Target, UDP-glucose 6-dehydrogenase from Clostridium scindens: MGGFVADAAIKQMVLAGKSPRNAKVVILGLTFKENCPDSRNSKVEDIIKRLGEYGIEPVIIDPWANERDAKLEYNIELKKLDDAHNADCIIVAVAHNEYRKMSMEDIDLLYKDDLTSNEKVLIDVKGIYKISEIQKFGYRYWRL

Starting design, a 66-residue minibinder: GEAELAAEEAELRRLERQLAALNQQIANGDDSPESQHRALRLLLSVFRQERRIRRARRRIERAARQ

In silico complex, binder last:
Amino acid sequence: MGGFVADAAIKQMVLAGKSPRNAKVVILGLTFKENCPDSRNSKVEDIIKRLGEYGIEPVIIDPWANERDAKLEYNIELKKLDDAHNADCIIVAVAHNEYRKMSMEDIDLLYKDDLTSNEKVLIDVKGIYKISEIQKFGYRYWRL
Amino acid sequence: GEAELAAEEAELRRLERQLAALNQQIANGDDSPESQHRALRLLLSVFRQERRIRRARRRIERAARQ
Repeated sequence: MGGFVADAAIKQMVLAGKSPRNAKVVILGLTFKENCPDSRNSKVEDIIKRLGEYGIEPVIIDPWANERDAKLEYNIELKKLDDAHNADCIIVAVAHNEYRKMSMEDIDLLYKDDLTSNEKVLIDVKGIYKISEIQKFGYRYWRL
Repeated sequence: GEAELAAEEAELRRLERQLAALNQQIANGDDSPESQHRALRLLLSVFRQERRIRRARRRIERAARQ
């Protein structure tokens, strides 16, 4: 399942005219379940591993996840959201309430300022954003 | 122009101070869902303000070349 998500992200980045290896990929969420600090058995690990097979190292952000546990369990260094901006591709992997509450205007602030709408890739793993809102923005959108 | 840019930069500094204060409160143990949500909202406001400043600077730069 995680490999399928990563492959979809890569496909959408290629369709956006990007070299995926040069693209900034941001993953929002690491924990096993939304609104929970437990990162053991995270399915996000498969997404990260698959992206790594293509030479892509994503920026991973989850304010619920413990930084030390993430390093020990998955050998990843969690970043803060202020490191997330200027993204080419955003993968919303866990449906934390903070992410559910973000409008599409909020999401747009995380992308590179100079991208056109069809260059912005949004992978909404849990399908938490309204399709009608996404269509207004014209993003390259994929959901599981 | 320049007065507008200065106002936008002042607003950025105000937002950054508010975010720093909230992050300090969170670090000191006020780590509630409400505090986390406020921090996210402030950070998004900082990103919005930075974007406004970049766009304003580009406008001033283009006008200066004419």

The binder's second helix lies across a site where the target's hydrophobic Leu81, Met102, Leu109 and Leu110 meet acidic Asp106, Asp108 and Asp113. Residues named here belong to the binder if numbered below 60 and to the target otherwise, and changes fall in the second helix unless noted. All structures and outcomes are computed predictions, with no affinity measurements behind them.

Q: In the starting binder, His37 touches target Lys101, Leu40 touches Glu98 and Met102, Arg41 pairs with Asp106, and Leu43 meets Leu81 and Asp82. What do H37W, L40F, R41L and L43F do?

A: Predicted affinity is far lower. No reliable bound arrangement emerges, so contacts cannot explain the drop.

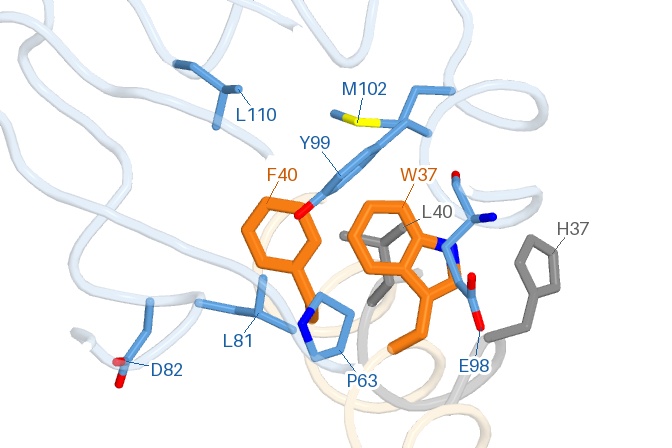
H37W and L40F near target Leu81, Tyr99 and Met102, with old side chains gray, new ones orange and target residues blue. Each close-up shows one of several predicted models, with close polar atoms joined by dashes; some don't hold up in repeat predictions, and the text doesn't count them.

Q: The starting design also rests Phe47 on target Asp82, His85 and Leu110, and pairs Arg54 with Asp113. What if H37W and L43F come with F47L and R54K?

A: This design outperforms in silico and becomes the current lead. Trp37 lies against Pro63, Trp64, His96, Glu98 and Tyr99, Phe43 adds His85, Leu47 meets Leu109, and Lys54 keeps the salt bridge. The broad indole plausibly suits that ring-rich patch, though no change is isolated.

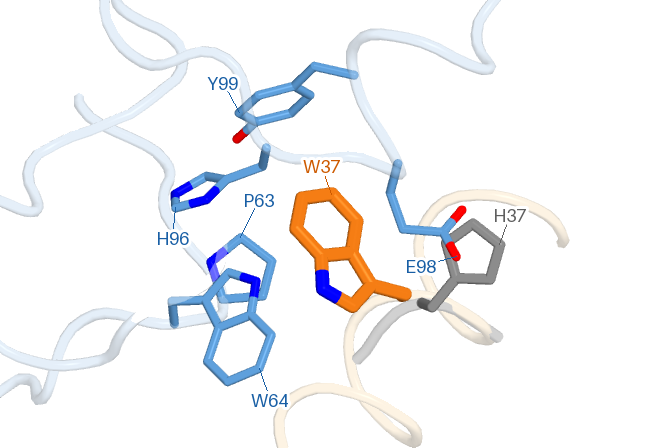
H37W with target Pro63, Trp64 and Tyr99, the old binder overlaid on the new pose.

Q: Binder Leu40 now touches target Leu81, and Leu47 touches Leu109. How do L40T and L47F fare?

A: They are predicted to impair binding severely. The binder cannot be placed with confidence, leaving the cause open.

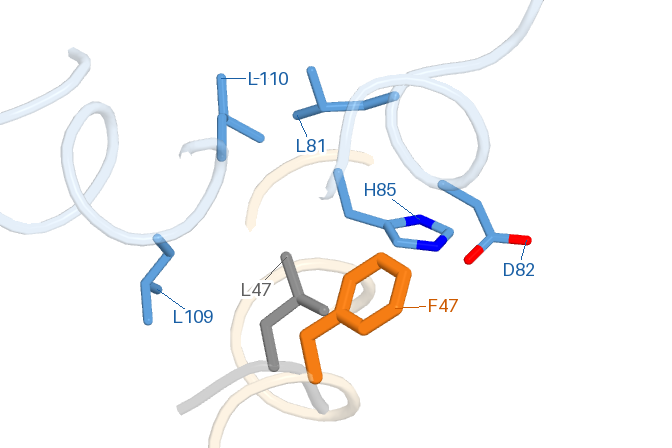
L47F near target His85, Leu109 and Leu110.

Q: Gln36 touches target Pro63, Ala39 grazes Leu81, and Arg41 pairs with Glu98. Arg51 pairs with Asp108 and Asp113 and hydrogen-bonds to the Leu109 and Tyr111 backbone. What follows from Q36R, A39M, R41Q and R51M?

A: Predicted affinity is lower. Arg36 bonds to the Pro63 and Ala65 backbone and Met39 contacts Leu81, but Gln41 and Met51 have no lasting partners. The lost polar interactions probably outweigh the gains.

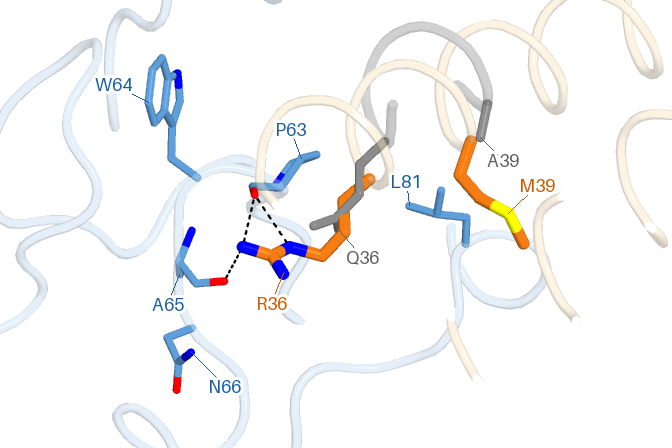
Q36R and A39M beside target Pro63, Ala65 and Leu81.

Q: Leu40 contacts target Leu81, while Ser45 has no regular partner. What about L40F with S45T?

A: The pair is predicted to improve binding and joins the current lead. Phe40 spans Leu81, Tyr99 and Met102, while Thr45 stays off the target. Fuller hydrophobic packing is a possible reason, but the changes are not tested separately.

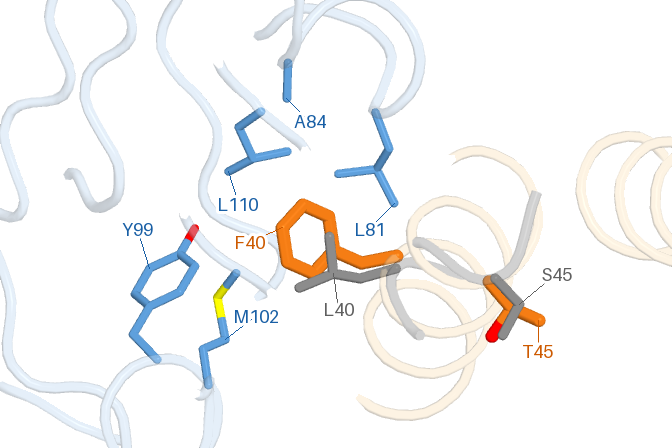
L40F and S45T with target Leu81, Tyr99 and Met102.

Q: Phe40 covers that hydrophobic patch, and Phe43 lies on target Leu81, Asp82, Ala84 and His85. What happens with F40L and F43M?

A: Predicted affinity is about the same, and the current lead stays. Both new residues keep only Leu81, while Pro33 gains Pro63 and Leu44 gains Asp106. These gains may compensate, and neither ring appears indispensable.

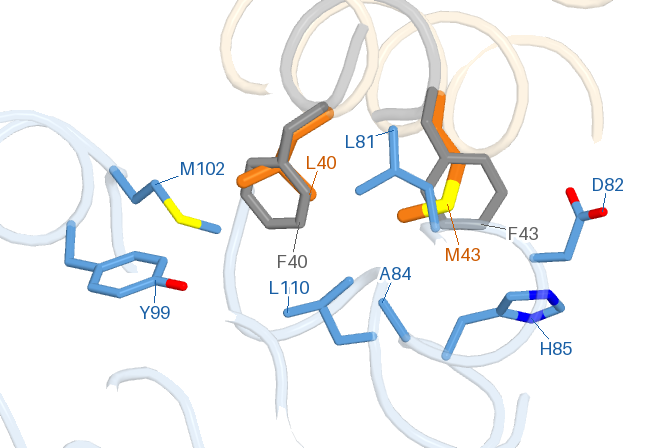
F43M and F40L near target Leu81, His85 and Tyr99.

Q: Arg51 bonds to the target backbone at Asp108, Leu109 and Tyr111 and pairs with Asp108 and Asp113, while Lys54 also pairs with Asp113. How do R51Y and K54E compare?

A: They underperform heavily in silico. Tyr51 merely rests on Leu109, and Glu54 disengages. Replacing positive charges with a neutral ring and an acid likely suits these aspartates poorly.

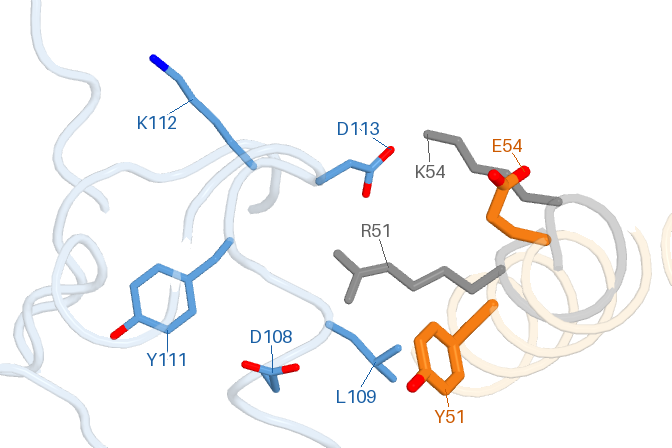
R51Y and K54E beside target Asp108, Tyr111 and Asp113.

Q: Phe40 and Phe43 share target Leu81 and reach Met102 and His85, respectively. What is the effect of F40D and F43R?

A: Predicted affinity is much lower. Asp40 touches Leu81 and Arg43 forms a salt bridge with Asp82, but the binder shifts and Trp37 loses Trp64. Placing a carboxylate against a hydrophobic surface is probably costly.

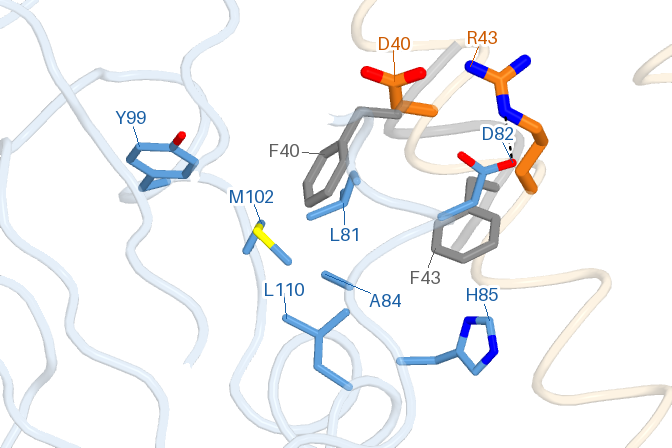
F40D and F43R with target Leu81, Asp82 and Met102.

Q: Phe43 contacts target Leu81, Asp82, Ala84 and His85, and Arg48 pairs with Asp106 while touching Leu109. Where do F43V and R48W lead?

A: The design roughly ties in silico and is not kept. Val43 retains Leu81 and Asp82, and Trp48 contacts Glu105 and Leu109 and hydrogen-bonds to Asp106. That may offset the lost salt bridge and the thinner backbone bonding at Arg51.

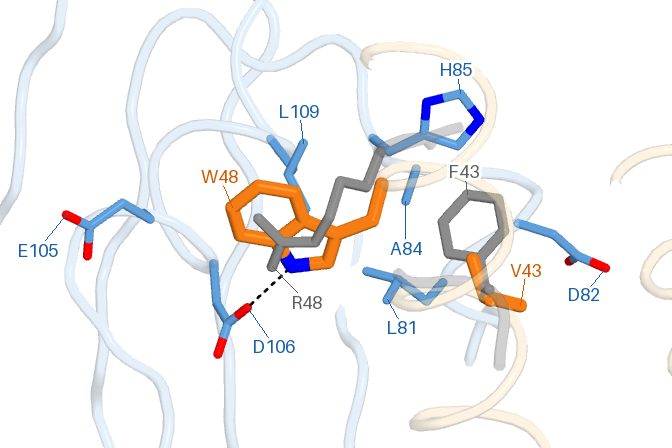
F43V and R48W near target Leu81, Glu105 and Asp106.

Q: Trp37 sits among target Pro63, Trp64, His96, Glu98 and Tyr99, while Arg41 only brushes Glu98. What do W37Y and R41W bring?

A: They are predicted to impair binding. Tyr37 hydrogen-bonds to Tyr99 but misses His96, and Trp41 meets Lys101, Met102 and Asp106. Phe40 loses Tyr99 and Leu44 loses Met102, suggesting that the central packing is disturbed.

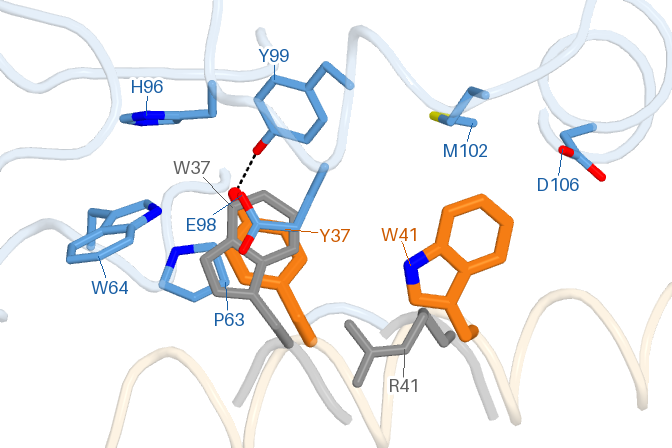
W37Y and R41W with target His96, Tyr99 and Met102.

Q: Phe40 touches target Leu81, Tyr99 and Met102, and Arg48 engages Asp106 and Leu109. How does a design with F40M and R48I do?

A: It underperforms by a wide margin in silico. Met40 contacts Ile61, Pro63 and Leu81, and Ile48 keeps only Leu109. Losing the bond to Asp106 along with coverage of Met102 may be responsible.

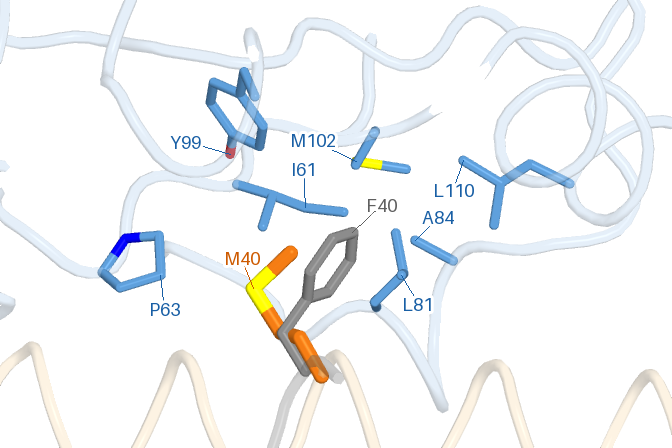
F40M among target Ile61, Pro63, Leu81 and Met102.

Q: Arg41 skims target Glu98, Phe43 and Leu47 share His85, and Arg48 pairs with Asp106. What comes of R41L, F43H, L47F and R48M?

A: Predicted affinity is sharply lower. In a shifted pose, Leu41 meets Met102 and Asp106, and Met48 meets Leu109 and Asp113. His43 and Phe47 find no stable partners, and Trp37 leaves Pro63 and Trp64, so the helix seems to fit less well overall.

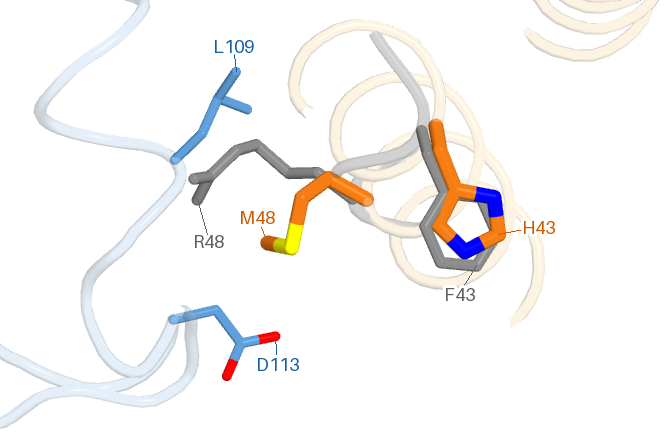
R48M and F43H with target Leu109 and Asp113, the old binder overlaid on the new pose.

Q: Gln36 touches target Pro63, Leu47 touches His85 and Leu109, and Arg48 and Arg51 pair with the aspartates. What results from Q36I, L47D, R48Y and R51L?

A: These changes are predicted to impair binding greatly, and yield no trustworthy pose to inspect. Removing arginines and adding an acid near an acidic surface is a plausible cause.

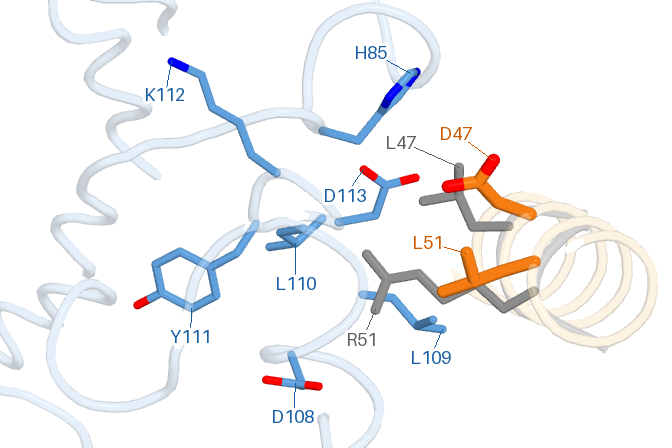
R51L and L47D near target His85, Asp108 and Asp113.

Q: Asn23, in the first helix, makes no lasting contact, and Gln36 rests on target Pro63. What do N23Q and Q36K do?

A: Predicted affinity is higher, making this the current lead. Gln23 just grazes Leu81 and Asp82, while Lys36 hydrogen-bonds to the Pro63 and Ala65 backbone. Lysine's amine suits backbone carbonyls and may explain the gain, though Gln23 could contribute.

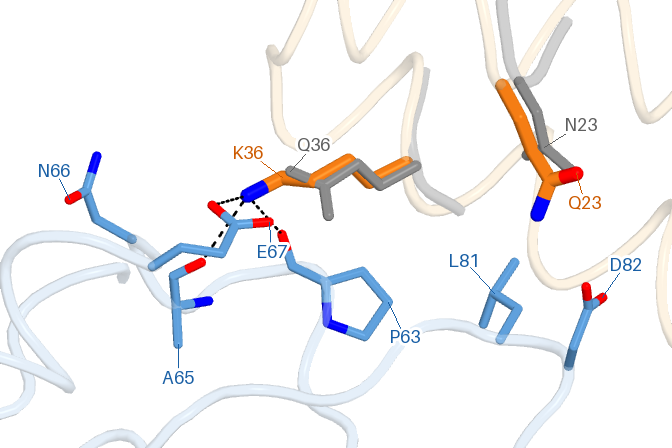
Q36K and N23Q with target Pro63, Ala65, Leu81 and Asp82.

Q: Trp37 covers the patch around target Trp64, and Phe43 reaches from Leu81 to His85. How do W37Y and F43L fare?

A: The design underperforms in silico. Tyr37 holds only Glu98, bonding to its backbone, and Leu43 holds only Leu81. Since other designs tolerate nonaromatic residues at 43, losing the indole is the likelier cause.

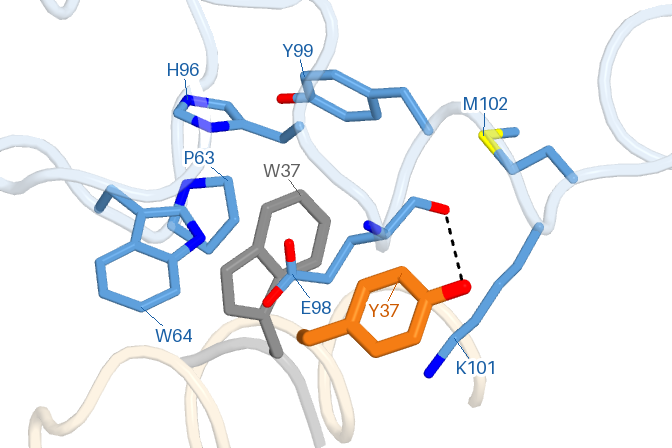
W37Y beside target Trp64, Glu98 and Tyr99.

Q: Trp37 occupies that same patch, and Arg51 grips target Asp108 and the nearby backbone. What about W37L with R51Y?

A: Far lower affinity is predicted. Leu37 keeps Pro63, Trp64 and Glu98 but misses His96 and Tyr99, and Tyr51 touches only Leu109. Both ends of the interface probably loosen.

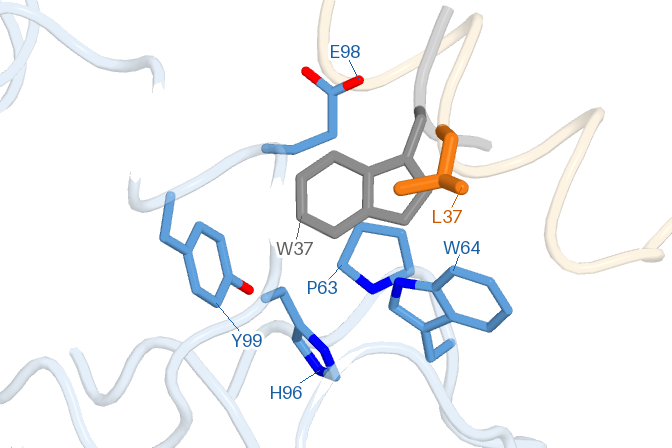
W37L with target Pro63, Trp64, His96 and Tyr99.

Q: Lys36 bonds to target Pro63 and Ala65, Phe43 spans Leu81 to His85, Arg48 pairs with Asp106, and Arg51 with Asp108. What follows from K36Y, F43Y, R48A and R51I?

A: In silico, the design underperforms badly. Tyr36 lies on Pro63 and Leu81, Tyr43 preserves the old contacts, Ala48 touches Leu109, and Ile51 scarcely reaches it. Packing apparently cannot replace the missing hydrogen bonds and salt bridges.

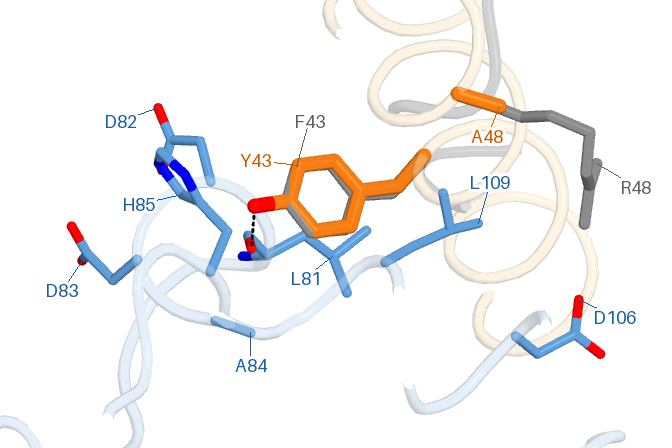
F43Y and R48A near target His85, Asp106 and Leu109.

Q: Trp37 meets the rings of target Pro63, Trp64, His96 and Tyr99, and Arg48 engages Asp106 and Leu109. What happens with W37S and R48V?

A: They are predicted to impair binding strongly. Ser37 hardly reaches Glu98, and Val48 retains only Leu109. Serine is presumably too small for the patch, and valine offers the aspartate no polar partner.

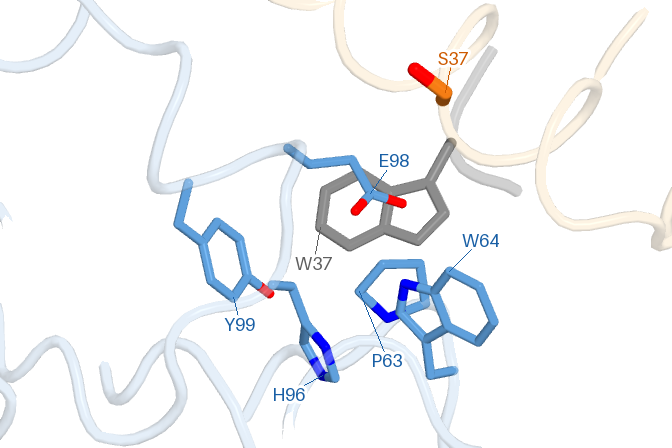
W37S among target Pro63, Trp64, Glu98 and Tyr99.

The best design overall carries N23Q, Q36K, H37W, L40F, L43F, S45T, F47L and R54K, with a confidently modelled interface and far higher predicted affinity than the start: GEAELAAEEAELRRLERQLAALQQQIANGDDSPESKWRAFRLFLTVLRQERRIKRARRRIERAARQ

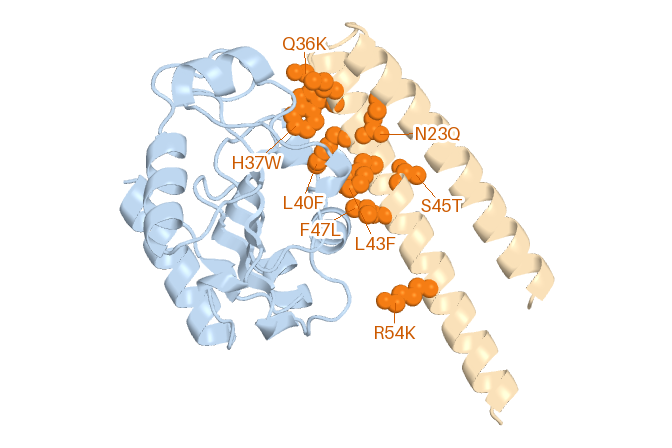
The final complex, with the target pale blue, the binder pale orange and side chains that differ from the start as orange spheres.

The predictions favor a helix with a hydrophobic middle and positively charged ends to its contact face. At one end, they favor binder Lys36 bonding to the target backbone and Trp37 covering the patch around target Trp64 and Tyr99. In the middle, binder Phe40, Phe43, Leu44 and Leu47 cover target Leu81, His85, Met102, Leu109 and Leu110, with leucine at 40 and methionine or valine at 43 tolerated in the combinations tried. At the other end, binder Arg48, Arg51 and Lys54 meet target Asp106, Asp108 and Asp113, and a hydrogen-bonding tryptophan at 48 also appears acceptable.

Because the changes come in groups, these preferences are inferences. The predictions argue against shrinking Trp37, replacing Arg51, returning phenylalanine to 47, leaving position 48 unable to bond with target Asp106, and placing acids at binder positions 40, 47 or 54.